The target, a DNA-binding protein from an unclassified Okeania, or possibly one domain of it, had the sequence: MSRISKIQTKGKIDRQVYLKGTVESKAPFLETGAYELTDDTGSIWIFTKAELPEVGTEITIKGRISYQSIVVPELGNQDVGDFYVEEIERVEVENQNQEENEQQ

The starting binder, a 120-residue nanobody, had the sequence: EVQLVESGGGLVQAGGSLRLSCAASGFTGSILVMTWYRQAPGKEREWVAAIFSGGLAEYADSVKGRFTISRDNSKNTVYLQMNSLKPEDTAVYYCNVQIKRSRYDSDFYWGQGTQVTVSS

Predicted structure:
């Protein structure tokens, strides 16, 4: 299980990770959507083609790390991009043992 | 009360440019997503572009490459830079803002709309 803040500091684009958190917000689009997944280290947007989970739900997902670089010439070529996650699978967390935690 | 003030619409020749603005005020909490929609005469309202609090932007295929969405968080304002305008872009453009008041409490708010007319 990866912490959200770790993705934003050490995350590698296209690496697959497992995340556990609570859904705080959702932003539906036409054929896709995004939801805000929050743990005690931070928040990140999860993009998915599946149905958006209900706000307040605690979920575990498998996802792929992505980054969108956004350089705005009108603002002096600042990169205002951010990391996000593309959901691959929505999973449940089984009761963990110490070996699983140490392997991560 | 939440207020959304849209501006920047008008009449422009095909191939021209316009920049729309939408300033949000009168609320507590934070803005999560700011979105532009448009509605042409005789058509359903359609999604155009969205920008998230972190700067991530998404565009409808019909405007990708011509329109750029941006936001100024210090002014709670979203912009839509529209270049290479076509008569098909003629519509009323609506600002939509998602405001998060608490951990699980957010709502969407709509502006009054601003008319964009592109003449051939």
């Amino acid at each position: 299980m990866s912490r959200i803040s770790k993705i934003q500091t050490k995350g590698k684009i296209d690496r697959q990770v497992y995340l556990k958190g609570t859904v705080e917000s959702k932003a539906p689009f036409l054929e896709t959507g995004a939801y805000e997944l929050t743990d005690d280290t931070g928040s990140i947007w999860i993009f998915t083609k599946a149905e958006l989970p209900e706000v307040g739900t605690e979920i575990t997902i498998k996802g792929r790390i992505s980054y969108q670089s956004i350089v705005v010439p009108e603002l002096g070529n600042q990169d205002v991009g951010d990391f996000y996650v593309e959901e691959i699978e929505r999973v449940e967390v089984e009761n963990q043992n110490q070996e699983e935690n140490e392997q991560q | 009360e939440v207020q959304l003030v849209e501006s920047g619409g008008g009449l422009v020749q095909a191939g021209g440019s316009l920049r729309l603005s939408c300033a949000a005020s009168g609320f507590t909490g934070s803005i999560l997503v700011m979105t532009w929609y448009r509605q042409a005469p005789g058509k359903e309202r359609e999604w155009v572009a969205a920008i998230f609090s972190g700067g991530l932007a998404e565009y409808a295929d019909s405007v990708k490459g011509r329109f750029t969405i941006s936001r100024d968080n210090s002014k709670n304002t979203v912009y839509l830079q529209m270049n290479s305008l076509k008569p098909e872009d003629t519509a009323v453009y609506y600002c939509n803002v998602q405001i998060k008041r608490s951990r699980y409490d957010s709502d969407f708010y709509w502006g009054q709309g601003t008319q964009v007319t592109v003449s051939s």

The site consisted mostly of target strands, with an aromatic patch formed by W45, F47, Y84 and the loop residue F29. Binder CDR2 covered this patch, helped by V33 of CDR1 and framework W47, while CDR3 lay around target E24 and K26. Numbering runs sequentially along each chain and follows no antibody scheme. All structures and binding outcomes described here were computed, not measured.

With A50I+G55D+L56F, the predicted affinity of the binder for the target fell. In the parent sequence, meaning the best design so far, these CDR2 positions were all at the interface: A50 lay against target F29, G55 skimmed target Q68, I70 and V80, and L56 met target F47, Q68 and Y84. The mutant could not be placed reliably, so crowding by the larger side chains was only a possible cause.

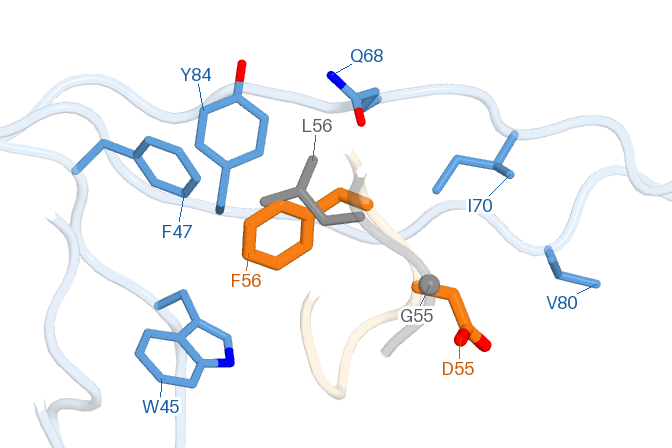
L56F and G55D near target F47, Q68, I70 and Y84, with old side chains in gray, new ones in orange and target residues in blue. Each close-up shows one of several predicted models, with close polar atoms joined by dashes; the text goes by what most predictions agree on, which may be fewer bonds.

As long as F52K+K100D+F108V was included, the binder was predicted to fall far short of the parent sequence. Binder F52 had rested among target A27, F29, A34, W45 and F47, K100 had formed salt bridges with target E24 and E36, and F108 had grazed target K26 and P28. No dependable complex emerged. A charge in the hydrophobic patch and an acid facing glutamates were both plausible liabilities.

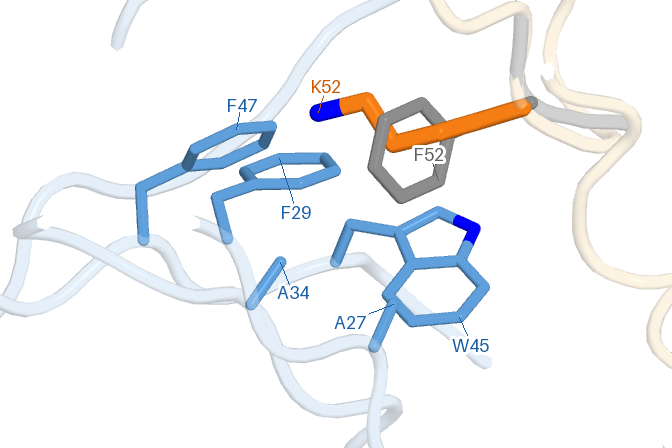
F52K, overlaid on the parent complex, among target A27, F29, A34, W45 and F47.

Put simply, F108Y made the modelled binder stick less tightly. The CDR3 tyrosine settled against target P28 and hydrogen-bonded to the backbone of target K26, where phenylalanine had made only glancing contact. These apparent gains did not explain the loss.

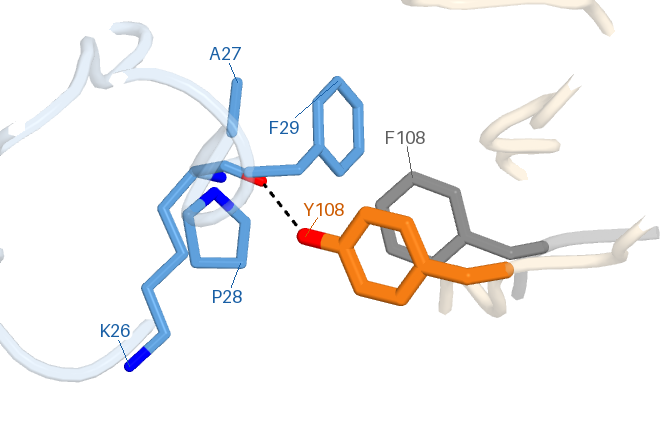
F108Y beside target K26, A27, P28 and F29.

With F52Y+G54K+Q98F, computed affinity dropped. The edits added a hydroxyl to the ring in the aromatic patch, put lysine where glycine had brushed target V80, G81 and D82, and removed the CDR3 amide that had bonded to the backbone of target K26. The mutant's binding geometry was uncertain, and the effects could not be separated.

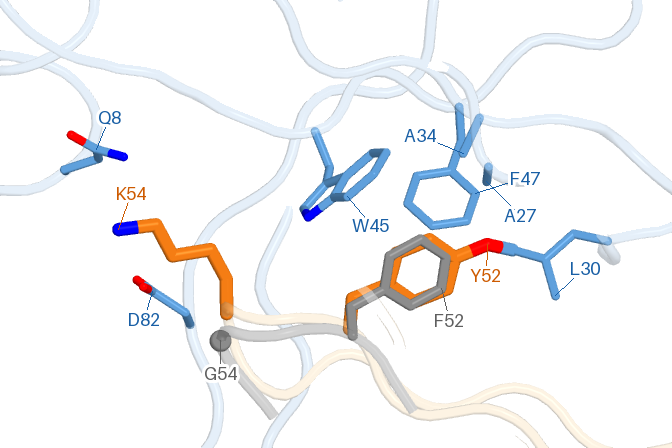
F52Y and G54K near target A34, W45, F47 and D82.

Carrying L32A+G55Y+Y104L, the binder was expected to underperform the parent sequence. Position 32 in CDR1 remained marginal, and Y55 made fuller contact than glycine, reaching target I70, V72 and V80. However, where Y104 had spanned target T22, E24, V55 and G56, leucine kept only G56, and binder Q98 lost its hydrogen bond. The losses in CDR3 may have outweighed the gain in CDR2.

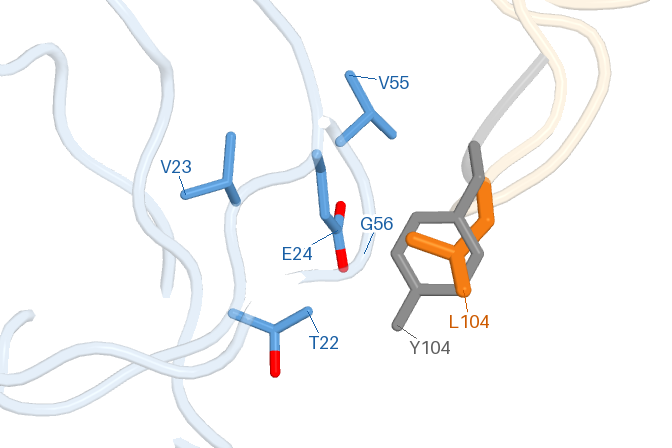
Y104L with target T22, E24, V55 and G56.

L32D+V33Y+Y104F made the binder hold the target far less tightly in the prediction. Binder L32 had lightly touched target S25, V33 had leaned on target W45, and Y104 had covered the surface around target E24. New contacts could not be assigned with confidence. Added charge or bulk in CDR1, or the missing hydroxyl at 104, could each have contributed.

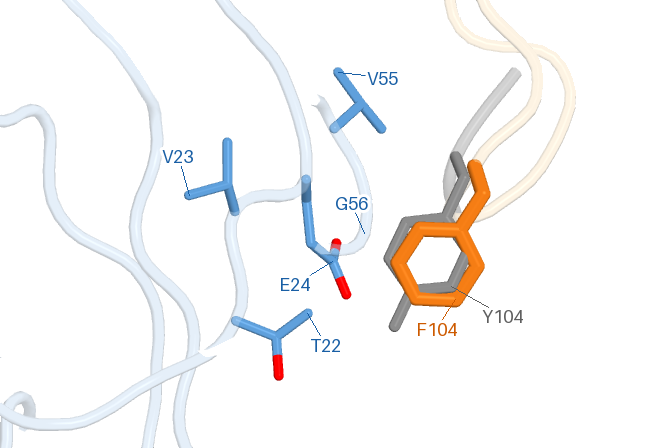
Y104F with target T22, E24, V55 and G56.

With L56D+A57L, predicted affinity fell steeply. Binder L56 had lain against target F47, Q68 and Y84, next to a backbone hydrogen bond from A57 to target Q68. The mutant had no credible placement. Aspartate is costly to bury against aromatic rings, which offered a likely explanation, although the leucine at 57 could not be cleared.

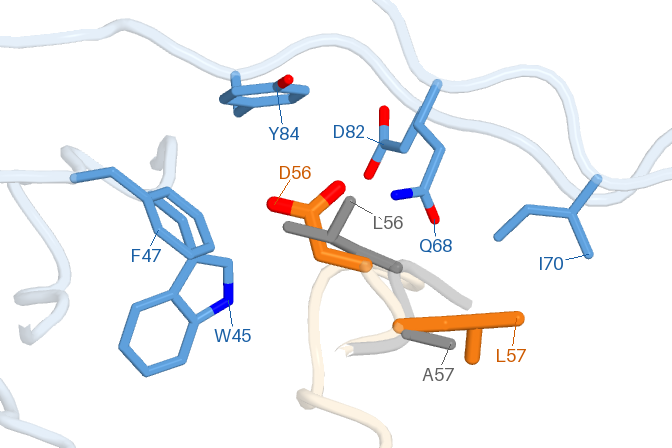
L56D and A57L, overlaid on the parent complex, near target F47, Q68, I70 and Y84.

As long as R103F was present, the modelled binder trailed the parent sequence. The CDR3 arginine had lain along target E24 and formed a salt bridge with it, which phenylalanine cannot do. Although the new arrangement was unresolved, this single edit suggested that the acidic part of the site preferred arginine to a hydrophobic ring.

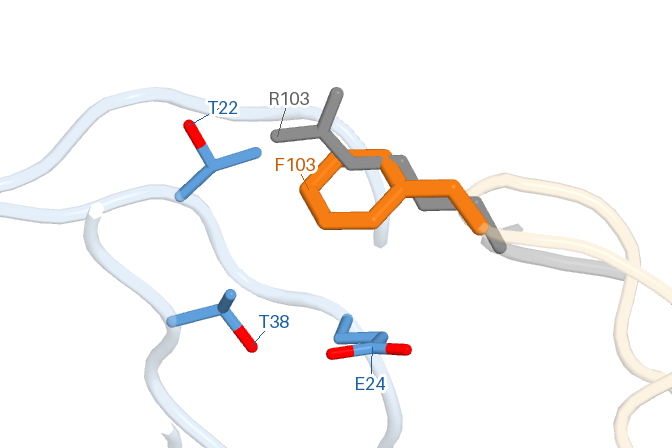
R103F near target T22, E24 and T38.

F52S+R103K greatly loosened the binder's predicted hold. Lysine preserved the positive charge that had paired with target E24, whereas serine gave up the ring that had filled the space between target F29, W45 and F47. Serine was therefore the likelier cause, but the edits were not separated and no reliable structure was obtained.

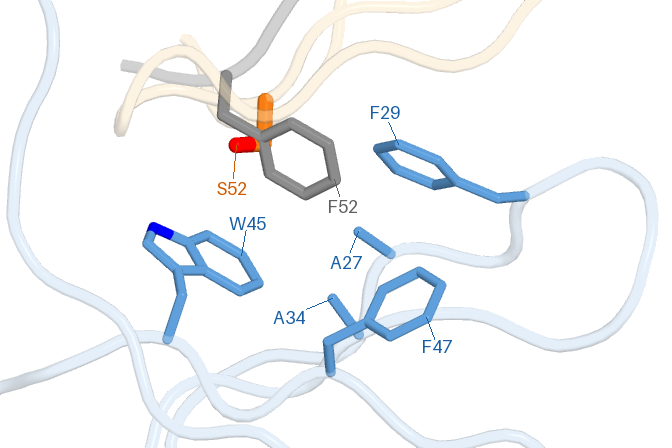
F52S among target A27, F29, A34, W45 and F47.

With A57Q, the predicted affinity of the binder rose. Glutamine retained the backbone hydrogen bond to target Q68 and also reached target I70, while neighbouring binder L56 gained contact with target W45 and D82. The longer side chain appeared to seat CDR2 more fully without disturbing its main chain. This mutant replaced the starting design as the parent sequence.

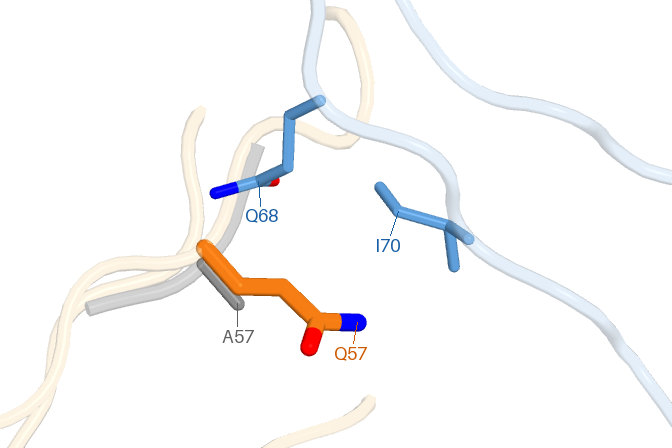
A57Q beside target Q68 and I70.

With A50Y+F52W included, the binder was computed to lag far behind the new parent sequence. There, A50 had made no persistent target contact, and F52 had fitted against target F29, A34, W45 and F47. Enlarging both nearby side chains may have overfilled this space, though the prediction gave no settled complex in which to check.

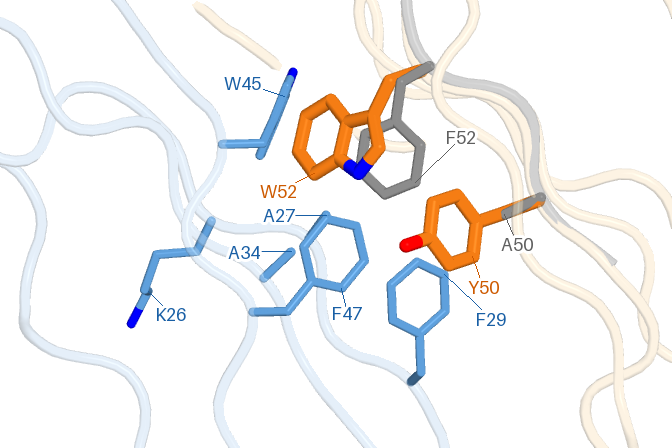
F52W and A50Y, overlaid on the parent complex, with target F29, A34, W45 and F47.

Put simply, G54S weakened predicted binding. Glycine had just reached target D82, and serine made only faint contact with target W45 and D82. The contacts did not account for the decline, but this part of CDR2 may need a backbone conformation that glycine adopts most easily.

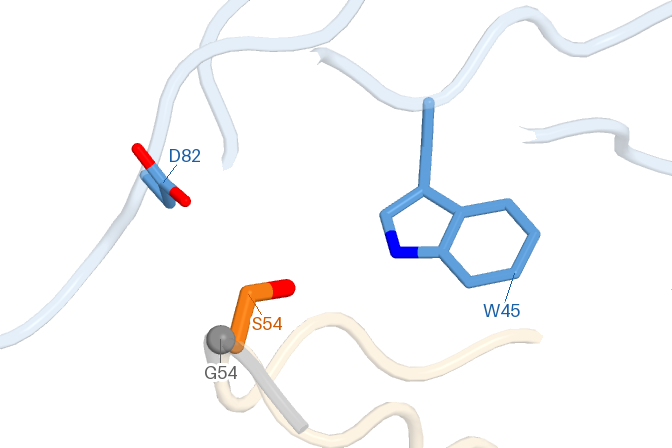
G54S near target W45 and D82.

With L32M+G54E+L56F, modelled affinity declined. All three edits extended the interface: M32 added target S25 to its contact with W45, E54 lay against and hydrogen-bonded to target W45, and F56 added target F83 to leucine's partners. Yet E54 also came close to target E36. Repulsion between these acids, or the loss of glycine itself, may have outweighed the added contact.

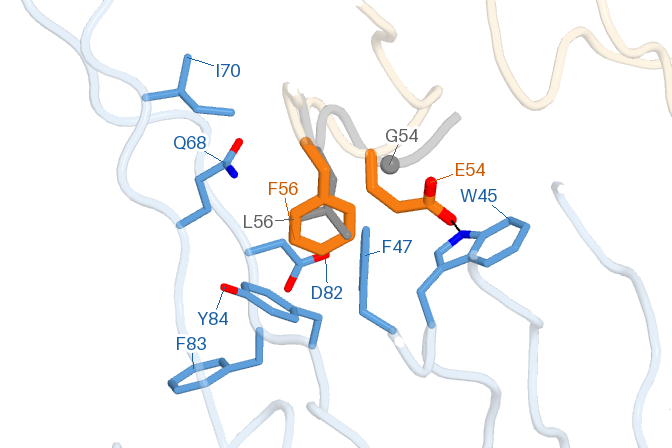
L56F and G54E with target W45, F47, D82, F83 and Y84.

As long as it carried G54H, the binder was predicted to underperform the parent sequence. Histidine only brushed target V80 and D82, adding little to glycine's slight contact with D82. Together with the serine result, this suggested that the value of position 54 lay in glycine's flexibility or small size.

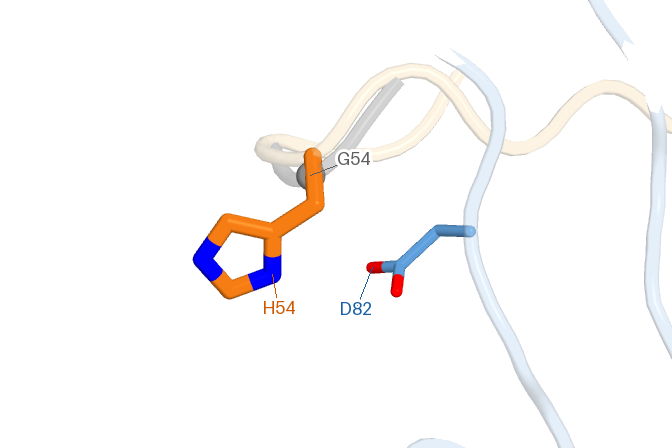
G54H beside target D82.

Q57T+E58F+F108Y made the binder stick more tightly in the model. T57 gave up target I70 but kept the backbone hydrogen bond to target Q68 and bonded to it through the side chain too. F58 met target F47 and Y84, where glutamate had met only F47, and position 108 stayed against target P28. Binder framework residues Y37 and W47 gained target L30 and F47 respectively, while binder F52 and L56 left target F47 and V33 left target W45.

Replacing an acid with a ring beside the aromatic patch plausibly helped, as might the added hydrogen bond, but neither edit was isolated. All three entered the parent sequence, including F108Y, which had been unfavorable alone in the starting design.

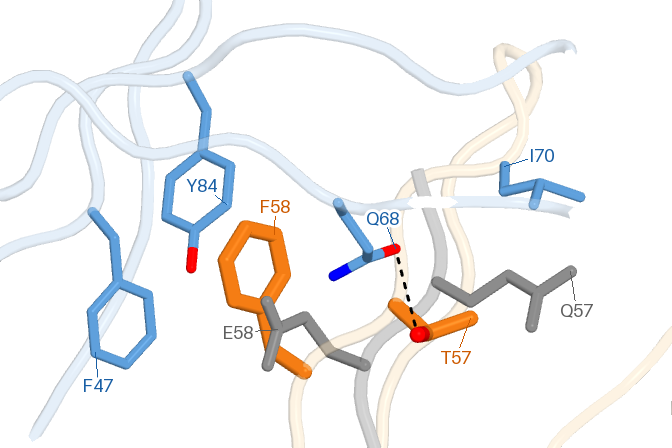
E58F and Q57T with target F47, Q68, I70 and Y84.

With V33I+F52L, predicted affinity fell sharply. I33 touched target F29 as valine had, but L52 retained only target W45, losing phenylalanine's contacts with A27, F29 and A34. The recently gained contacts of binder Y37 with target L30, W47 with target F47, and F58 with target Y84 also disappeared, while binder L32 and W47 picked up target S25 and L30. The pair of edits seemed to have shifted the binder on the patch.

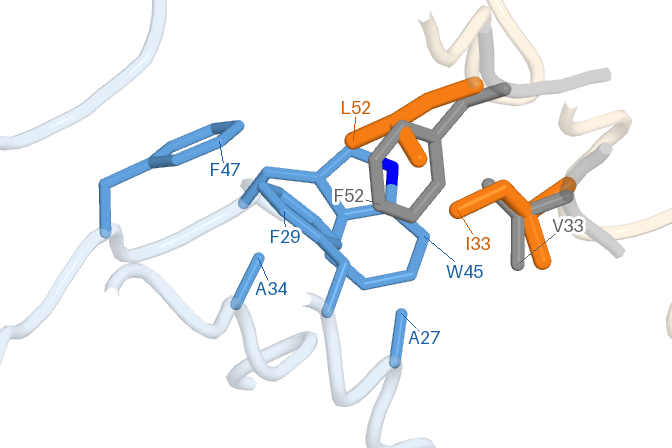
F52L and V33I among target A27, F29, A34, W45 and F47.

Once F52R was included, the binder was expected to perform far below the parent sequence. Phenylalanine had been surrounded by target A27, F29, A34 and W45, none of which could offset a positive charge. The mutant found no well-defined position on the target, consistent with a need for a nonpolar side chain here.

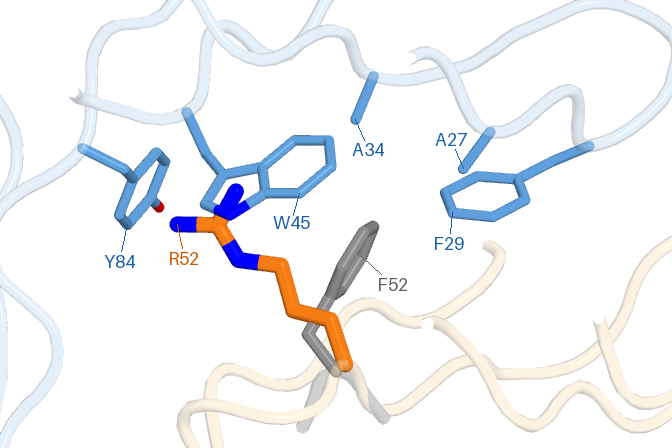
F52R, overlaid on the parent complex, with target A27, F29, A34, W45 and Y84.

L32K+T57A made the binder's computed grip much weaker. K32 exchanged leucine's contact with target W45 for a salt bridge with target E36, and A57 kept only the backbone hydrogen bond to target Q68. Binder W47 lost target F47, although Y104 regained target T22, E24 and G56. The new ion pair apparently could not make up for the lost nonpolar contact and threonine hydrogen bond.

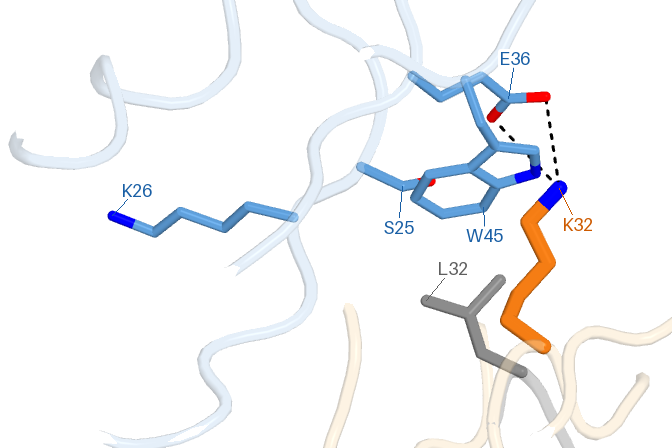
L32K near target S25, K26, E36 and W45.

With F52L+I99V, predicted affinity rose, and both edits were kept. L52 again touched only target W45, and CDR3 position 99 made no lasting target contact before or after. Elsewhere, binder Y37 gained a hydrogen bond to the backbone of target F29, and F58 came against the same residue. Because F52L had fared so poorly alongside V33I in the same parent sequence, the accompanying edit evidently mattered. V99 may have helped the binder settle indirectly, I33 may have obstructed it, or both.

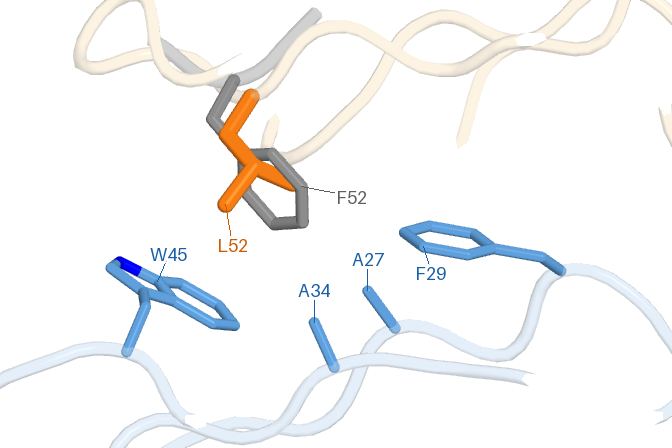
F52L with target A27, F29, A34 and W45.

This mutant was the best design overall and was predicted to bind far better than the start, with a confidently modelled interface. It carried F52L+A57T+E58F+I99V+F108Y and had the sequence: EVQLVESGGGLVQAGGSLRLSCAASGFTGSILVMTWYRQAPGKEREWVAAILSGGLTFYADSVKGRFTISRDNSKNTVYLQMNSLKPEDTAVYYCNVQVKRSRYDSDYYWGQGTQVTVSS

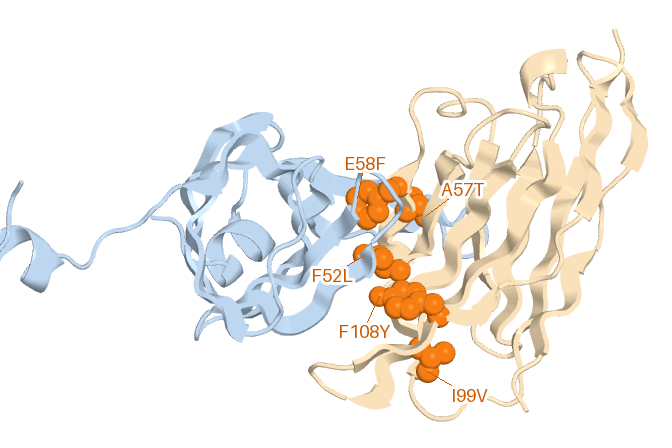
The whole final complex, with the target in pale blue, the binder in pale orange and side chains that differ from the start as orange spheres.

Overall, the predictions favored a binder that covered the target's aromatic patch with well-fitted hydrophobic side chains. Binder L32, L52 and L56 met target W45, F58 spanned target F29, F47 and Y84, and Y37, W47 and the small A50 gathered around target F29. Polar groups secured the margins: binder T57 hydrogen-bonded to target Q68, Q98 to the backbone of target K26, and K100 to target S25 and the E24 backbone, while R103 supplied a positive partner for target E24. Binder Y104 and Y108 rested on target V55 and P28.

The predictions also favored glycine at binder position 54 and phenylalanine at 52, or leucine there when accompanied by V33 and V99. They disfavored arginine at 52 and phenylalanine at 103. On the weaker evidence of combined edits, they argued against charges at 32 and 56, an acid at 100, polar or oversized residues at 52, and extra bulk at 33 and 50. Added contacts alone did not ensure better predicted binding, as several mutants gained a hydrogen bond or salt bridge and still fell behind.